A strand with exposed backbone groups, acidic side chains along it and a hydrophobic patch beside it: this site on an archaeal DUF211 domain-containing protein asks a binder to cover nonpolar surface without leaving buried polar groups unpaired. The binder here is an antibody Fv.

Target sequence: MAKGLIRIVLDILKPHEPTLPYFAKFLSEVNGVEGVNITLMEIDKETENIKVTMQGNDLNFEEISNAIEQYGGSIHSVDEVVAGKTMVEEVTTPQD

Starting design: VH: EVQLVESGGGLVQPGGSLRLSCAASGFTFSSKGMSWVRQAPGKGLEWVATISADGSSTYYLDSVKGRFTISRDSSKNTLYLQMNSLRAEDTAVYYCAPIVFGLDAYWGQGTLVTVSS VL: DIQMTQSPSSLSASVGDRVTITCKASQNIQLLLAWYQQKPGKAPKTLIYLASKLQTGVPSRFSGSGSGTDFTLTISSLQPEDFATYFCLQVLSVPYTFGQGTKVEIK

The predicted pose of the binder on its target:
Amino acid sequence: MAKGLIRIVLDILKPHEPTLPYFAKFLSEVNGVEGVNITLMEIDKETENIKVTMQGNDLNFEEISNAIEQYGGSIHSVDEVVAGKTMVEEVTTPQD
Amino acid sequence: EVQLVESGGGLVQPGGSLRLSCAASGFTFSSKGMSWVRQAPGKGLEWVATISADGSSTYYLDSVKGRFTISRDSSKNTLYLQMNSLRAEDTAVYYCAPIVFGLDAYWGQGTLVTVSS
Amino acid sequence: DIQMTQSPSSLSASVGDRVTITCKASQNIQLLLAWYQQKPGKAPKTLIYLASKLQTGVPSRFSGSGSGTDFTLTISSLQPEDFATYFCLQVLSVPYTFGQGTKVEIK
């Protein structure tokens, strides 16, 4: 079985908008994402630094990165990456 | 300024033990997964072990599994590598680094471990 | 295990040349690749993370590109201080694996 991303922890800098609940909701809607947890780490005059934990099945990092940037975030570090066996519901390769 | 300072290396006989330490400063240590990476003389880089930010998950290179233990103490901002049953092939410079990377992804200067009779 | 293969193993170039180093993964690693520089007798230094993002303090002549299996590190105008060995690293899954390195020599 191919290993896919099942958990990733990101350090993100974003403007104050969108709010954290809204940002979490958008990220939770990315294909393969089953859970999103956001912790506010630091808040500045113009921006906030957040820690985002994402869990799921065969996470697509490119799609996640694009969603974050679409909503004004910038990934400053990848603090944790976990890969594991993914459940294969159909015969596909992890190309998404 | 981010600093990572490894210590605890030295000369040891096969079968011996060493404990490496890595003192961290200048970043939020508790928020970063940390790794040990080694480099044998004249060779490339080899990942050895990783510990998650909260310490709940550890991962090891197969050849060190069961002999090495990675750990961290967030109250002291320190990463550890306990090395037991050392072999000649473990001879290397050992670096600590947050292998998961970003603006604070710096490497320490390394500490030399020599395993020989 | 994911194998990382770098090309070329070594190269010689003149100051001012454009240098390209490639790294190929044995399977899709998405964007989870970093580039490192190591000078003789020194610790490695992070250049690029997430395939294309420049680490703080790294000169803008360095850039990274690619995704999936094929990745490129480019030095747009080689400088004398760029004499070093360059490594890629995948961080998709353990064991995390480095490429074998590319030694850059300056004429």

All structures and binding outcomes here are predicted, not measured. Numbering is sequential along each chain; binder residues are marked VH or VL, and unmarked residues are the target's.

Initially, CDR-H3 forms backbone hydrogen bonds with His76 and Val78, VH Lys32 pairs with Asp11 and Asp79, and VL leucines gather around Phe61. Each step is compared with the baseline, the best design so far, and only improvements carry forward.

## Step 1

Determine whether VH Val100Leu retains, exceeds or falls short of the starting design's binding. This CDR-H3 valine rests against Val78, Asp79 and Glu80.

Prediction: It exceeds it and becomes the baseline. The leucine packs against Glu80 alone, so the contacts do not explain the gain.

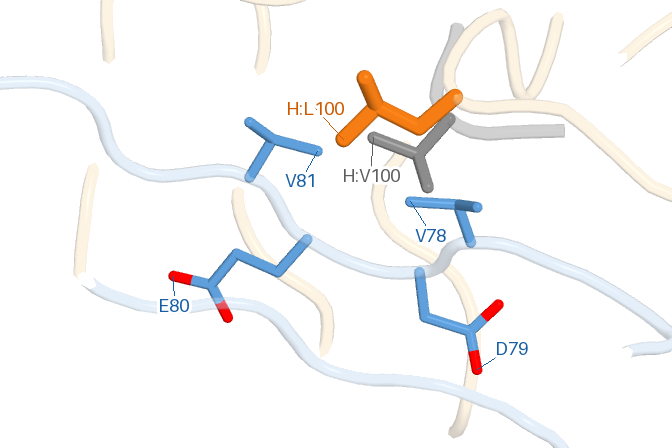
VH Val100Leu beside Val78, Asp79, Glu80 and Val81, with the old side chain gray, the new one orange and target residues blue. Each close-up shows one of several predicted models, with close polar atoms joined by dashes; a bond that most other predictions lack is treated as absent in the text.

## Step 2

Which direction does binding move with VH Gly33His + VH Gly102Glu? The first glycine bonds backbone to backbone with Asp79; the second grazes His76 and Ser77.

Prediction: Downward. VH His33 only brushes Val78, and VH Glu102 only Ser77. The Asp79 backbone bond disappears, as do hydrogen bonds from VH Lys32 to Ser77 and VH Leu103 to His76. Either larger side chain may push the loops off the strand.

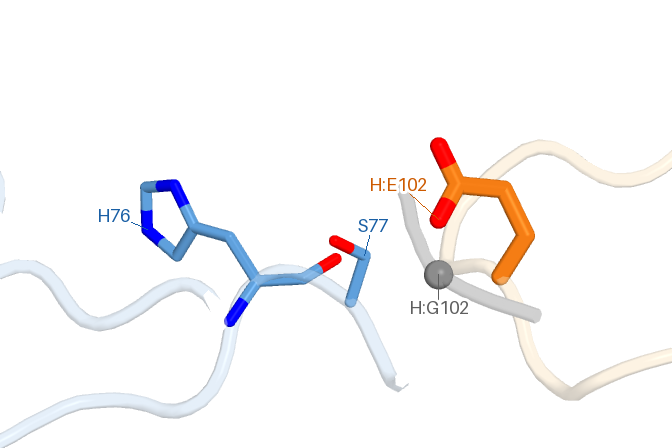
VH Gly102Glu beside target His76 and Ser77.

## Step 3

What happens to binding with VH Gly33Tyr + VH Leu103Asn? The glycine bonds to Asp79's backbone, while the leucine both packs against His76 and bonds to its backbone.

Prediction: Binding decreases. VH Tyr33 contacts Asp79 and hydrogen-bonds to Glu80 but lacks the old backbone bond. VH Asn103 keeps its backbone bond and loses its packing. Either loss could outweigh the additions.

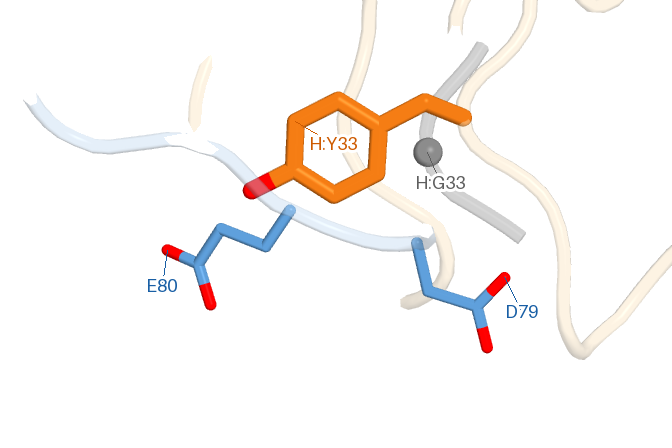
VH Gly33Tyr beside target Asp79 and Glu80.

## Step 4

Does VH Gly102Ser + VL Gln30Glu retain, exceed or fall short of baseline binding? The glycine skims His76 and Ser77; the glutamine lies against Phe61 and hydrogen-bonds to the backbones of Leu59 and Phe61.

Prediction: It falls far short, and the complex cannot be placed reliably. Glutamate lacks glutamine's hydrogen-bond donor and would bring negative charge near Glu62, though the serine may also contribute.

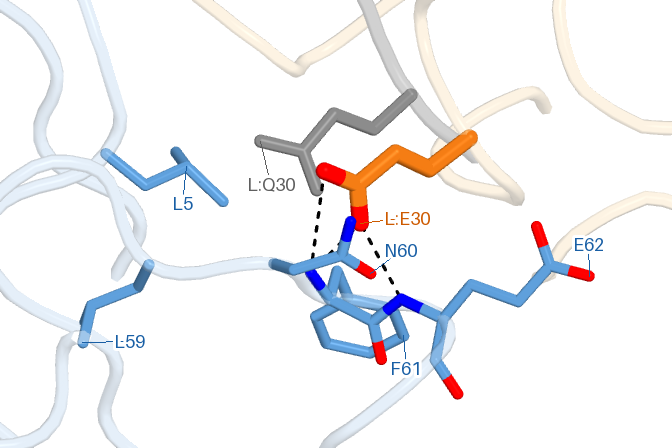
VL Gln30Glu with target Leu5, Leu59, Asn60, Phe61 and Glu62.

## Step 5

Which way does binding move with VL Gln30Ile alone, replacing the amide that bonds to Leu59 and Phe61?

Prediction: Downward, with no dependable binding geometry. An isoleucine side chain cannot hydrogen-bond, so both replacements tried here are consistent with a need for the neutral amide.

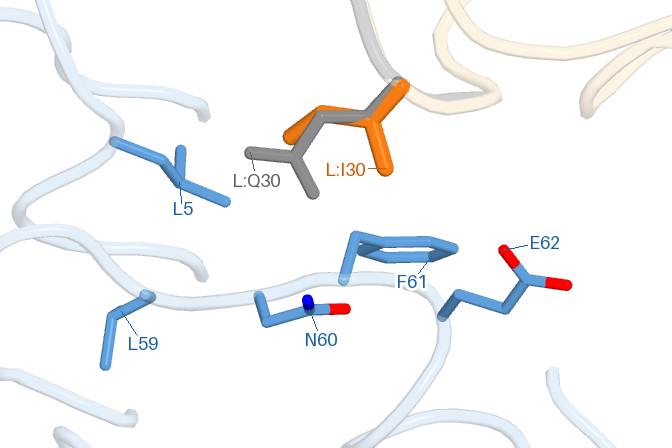
VL Gln30Ile laid onto the earlier design's pose, near target Leu59, Asn60 and Phe61.

## Step 6

Suppose VH Leu100Arg replaces the leucine lying against Glu80. What happens to binding?

Prediction: Binding stays about level, and the baseline keeps leucine. The Fv docks differently, with the arginine forming a salt bridge to Glu29 close to the like-charged Lys25. This says little about how arginine suits the original location.

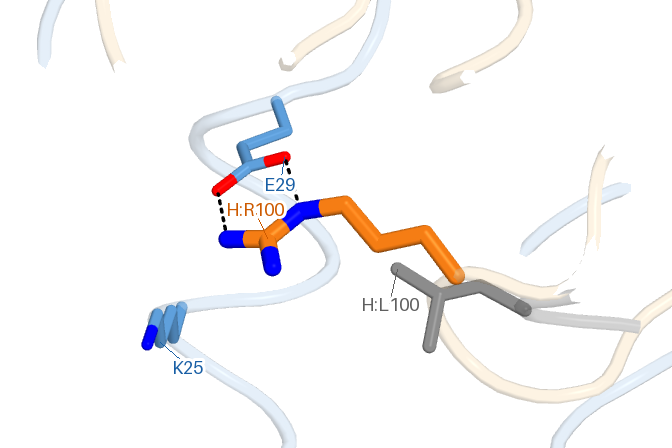
VH Leu100Arg near target Lys25 and Glu29, with the old binder laid onto the new pose.

## Step 7

Determine how VH Ser31Phe compares with the baseline. This CDR-H1 serine scarcely reaches Asp79.

Prediction: It falls short. The phenylalanine packs against Met41 and Lys51, and its backbone hydrogen-bonds to Lys51. These added contacts leave the decline unexplained.

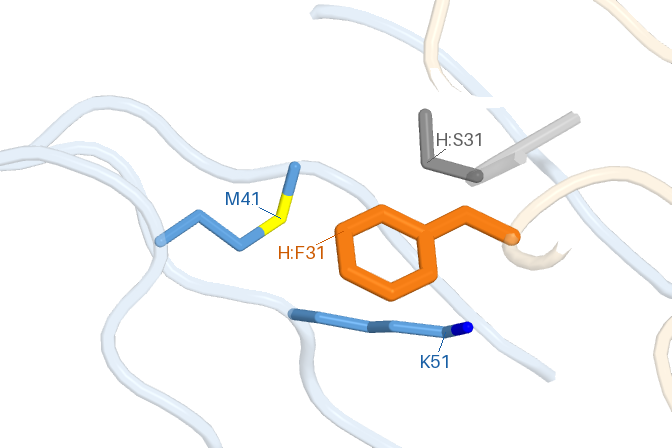
VH Ser31Phe beside target Met41 and Lys51.

## Step 8

Which direction does binding move with VH Ser52Asp + VH Gly102Pro? The serine lightly touches Glu80, and the glycine His76 and Ser77.

Prediction: Sharply downward, with no trustworthy pose. Aspartate may repel Glu80, or proline may distort CDR-H3 between its backbone bonds to the target; the pair cannot separate these possibilities.

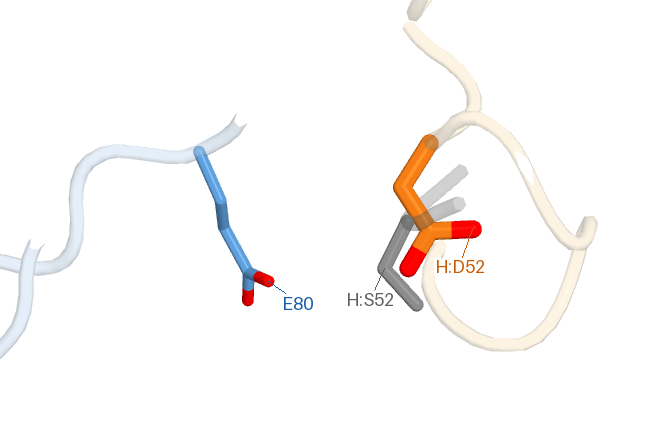
VH Ser52Asp beside target Glu80.

## Step 9

What happens on introducing VH Phe101Gly + VL Leu92Phe? The phenylalanine packs against Val78 and bonds to its backbone. The CDR-L3 leucine only skims Lys3, Leu5, Val81 and Ala83.

Prediction: Binding increases greatly, and both mutations join the baseline. VH Gly101 keeps the backbone bond, while VL Phe92 settles against Lys3, Gly4, Leu5 and Ala83. Hydrogen bonds form from VH Ser57 to Glu80 and VL Tyr96 to Val81, and VH Leu100 reaches Val78. VH Lys32 loses its Ser77 bond, and VL Gln30 its Phe61 packing. The new ring may fill spare room while glycine eases the fit of CDR-H3, but neither earns sole credit.

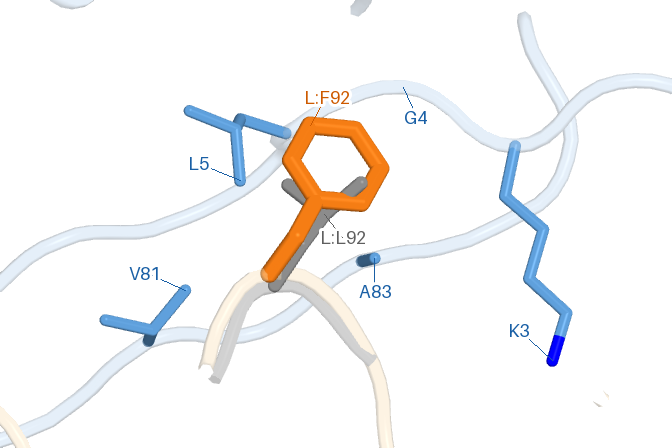
VL Leu92Phe among target Lys3, Gly4, Leu5, Val81 and Ala83.

## Step 10

Does VL Ser93Asp retain, exceed or fall short of baseline binding? The serine makes glancing contact with Lys3 and Ala83.

Prediction: It roughly retains it and is not carried forward. Aspartate packs against both and forms a salt bridge with Lys3, which perhaps only repays the cost of shedding water.

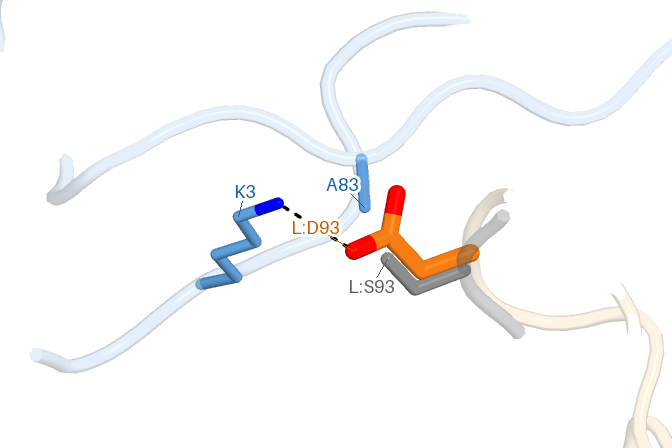
VL Ser93Asp beside target Lys3 and Ala83.

## Step 11

Which way does binding move with VH Ala53Asp + VL Tyr49Asn? The CDR-H2 alanine just reaches Asp79, and the framework tyrosine grazes Ile75.

Prediction: Steeply downward. VH Asp53 pairs with Lys51 but sits close to Asp79, VL Asn49 has no lasting target contact, and VH Gly101 loses its Val78 backbone bond. Charge repulsion, removal of the ring or both could be responsible.

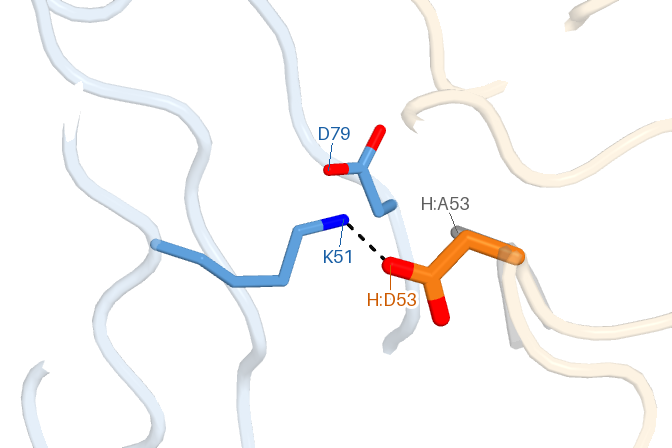
VH Ala53Asp beside target Lys51 and Asp79.

## Step 12

Suppose VH Ser31Asp + VH Leu100Gly replaces a serine brushing Asp11, Ser77 and Asp79 and a leucine packed against Val78 and Glu80. What happens to binding?

Prediction: Binding decreases greatly. VH Asp31 only skims Met41, Lys51 and Asp79, and VH Gly100 hardly meets Val78. VH Ser57 and VH Tyr59 lose hydrogen bonds to Glu80, although VH Lys32 and VH Gly33 regain bonds to the strand. Lost packing and extra charge near Asp79 are both plausible causes.

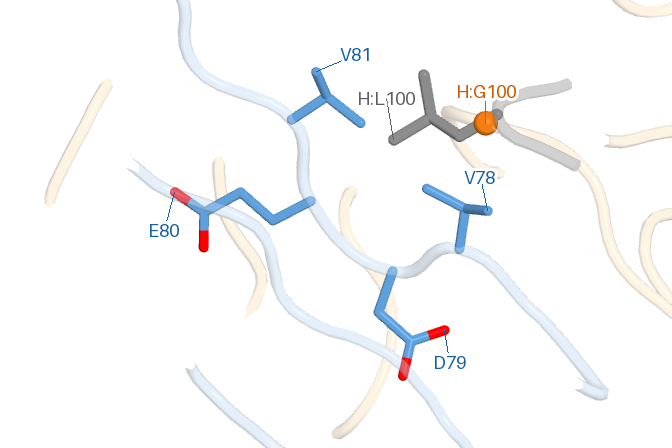
VH Leu100Gly beside target Val78, Asp79, Glu80 and Val81.

## Step 13

Determine how VL Leu32Arg compares with the baseline. This CDR-L1 leucine nestles against Leu5 and Phe61.

Prediction: It falls far short, leaving the binding geometry uncertain. The hydrophobic patch probably cannot accommodate a long, charged side chain.

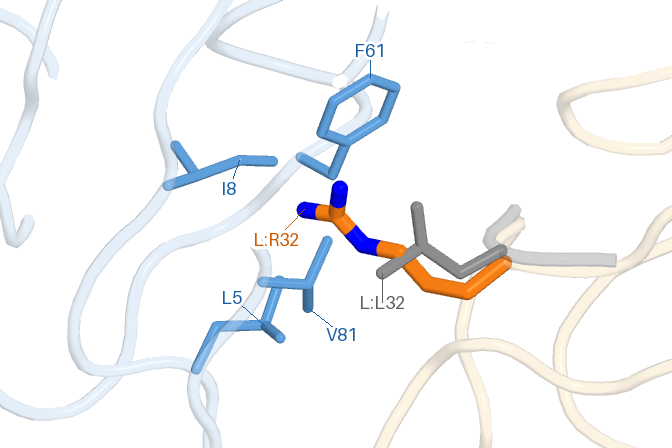
VL Leu32Arg laid onto the earlier design's pose, among target Leu5, Ile8, Phe61 and Val81.

## Step 14

Which direction does binding move with VH Ala53Leu + VL Tyr49Phe? The alanine has only marginal contact with Asp79, as does the tyrosine with Ile75.

Prediction: Upward, and both mutations enter the baseline. VH Leu53 packs against Glu80 and VL Phe49 against His76, while VL Leu32 trades Phe61 for Val81. Nonpolar packing seems to suit these positions better than the polar pair in step 11, though their separate contributions are unknown.

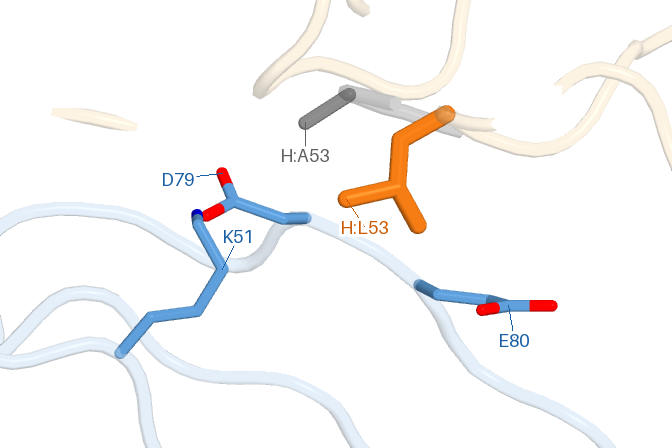
VH Ala53Leu beside target Lys51, Asp79 and Glu80.

## Step 15

What happens to binding with VH Tyr59Gly + VL Leu31Trp? The tyrosine brushes Glu80 and Val82; the leucine rests on Phe61 and Glu62.

Prediction: Binding decreases. VL Trp31 keeps the leucine's partners and adds Ser65, while VH Gly59 makes no stable contact. Removing the tyrosine may loosen CDR-H2, or tryptophan may fit awkwardly.

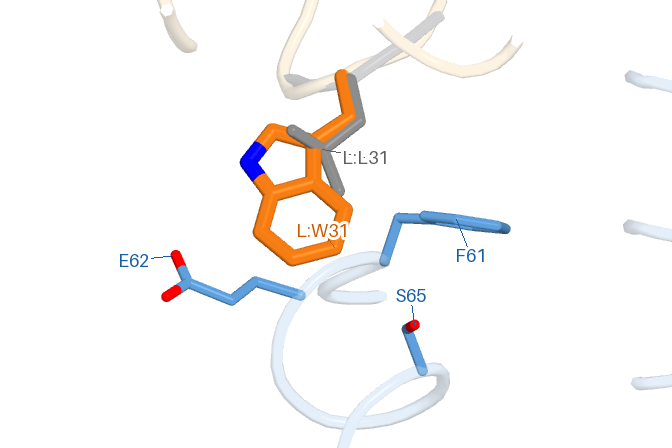
VL Leu31Trp beside target Phe61, Glu62 and Ser65.

## Step 16

Does VH Gly101Gln retain, exceed or fall short of baseline binding? The glycine shares a backbone hydrogen bond with Val78.

Prediction: It falls far short. That bond survives, but VH Leu100 loses its packing against Val78, and VL Phe49 against His76. A large side chain here may disturb its neighbors, consistent with VH Leu100 gaining Val78 in step 9.

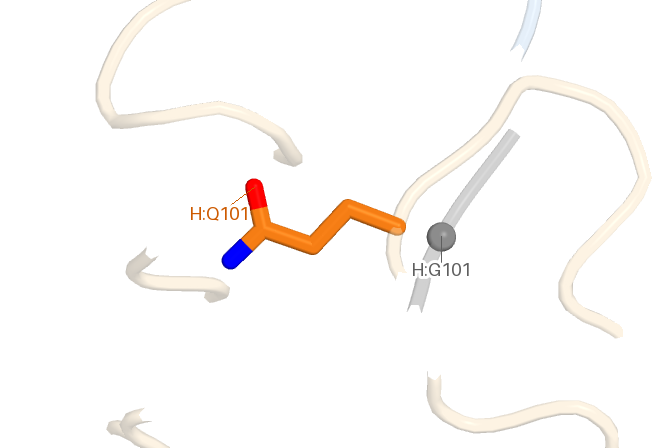
VH Gly101Gln, with no target residue close enough to be drawn.

## What the target wants

The best design comes from step 14 and carries VH Ala53Leu + VH Val100Leu + VH Phe101Gly + VL Tyr49Phe + VL Leu92Phe. It is predicted to bind far better than the start, with a confidently modelled interface.

Final design: VH: EVQLVESGGGLVQPGGSLRLSCAASGFTFSSKGMSWVRQAPGKGLEWVATISLDGSSTYYLDSVKGRFTISRDSSKNTLYLQMNSLRAEDTAVYYCAPILGGLDAYWGQGTLVTVSS VL: DIQMTQSPSSLSASVGDRVTITCKASQNIQLLLAWYQQKPGKAPKTLIFLASKLQTGVPSRFSGSGSGTDFTLTISSLQPEDFATYFCLQVFSVPYTFGQGTKVEIK

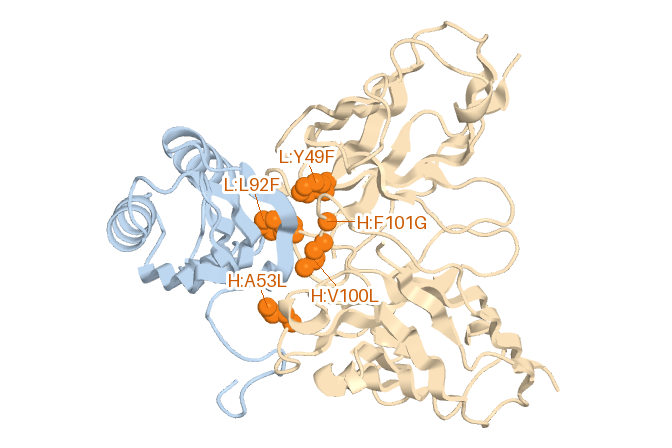
The final complex, with the target pale blue, the binder pale orange and side chains that differ from the start as orange spheres.

The predictions favor backbone pairing along the target strand: VH Gly33 with Asp79, VH Gly101 with Val78 and VH Leu103 with His76. They prefer glycine at VH 101, and possibly at VH 33 and VH 102, where replacements come only in paired mutations. Polar support includes the VL Gln30 amide, the VL Tyr96 bond to Val81, and salt bridges from VH Lys32 to Asp79 and VL Lys53 to Glu69.

Around these, the favored design places leucines at VH 53 and VH 100, leucines at VL 31, VL 32 and VL 50 over the hydrophobic patch, and phenylalanines at VL 49 and VL 92. The predictions argue against charge at VL 32, a bulky ring at VH 31 and, less certainly, new acids near Asp79 and Glu80 or side-chain contacts gained at the cost of backbone hydrogen bonds.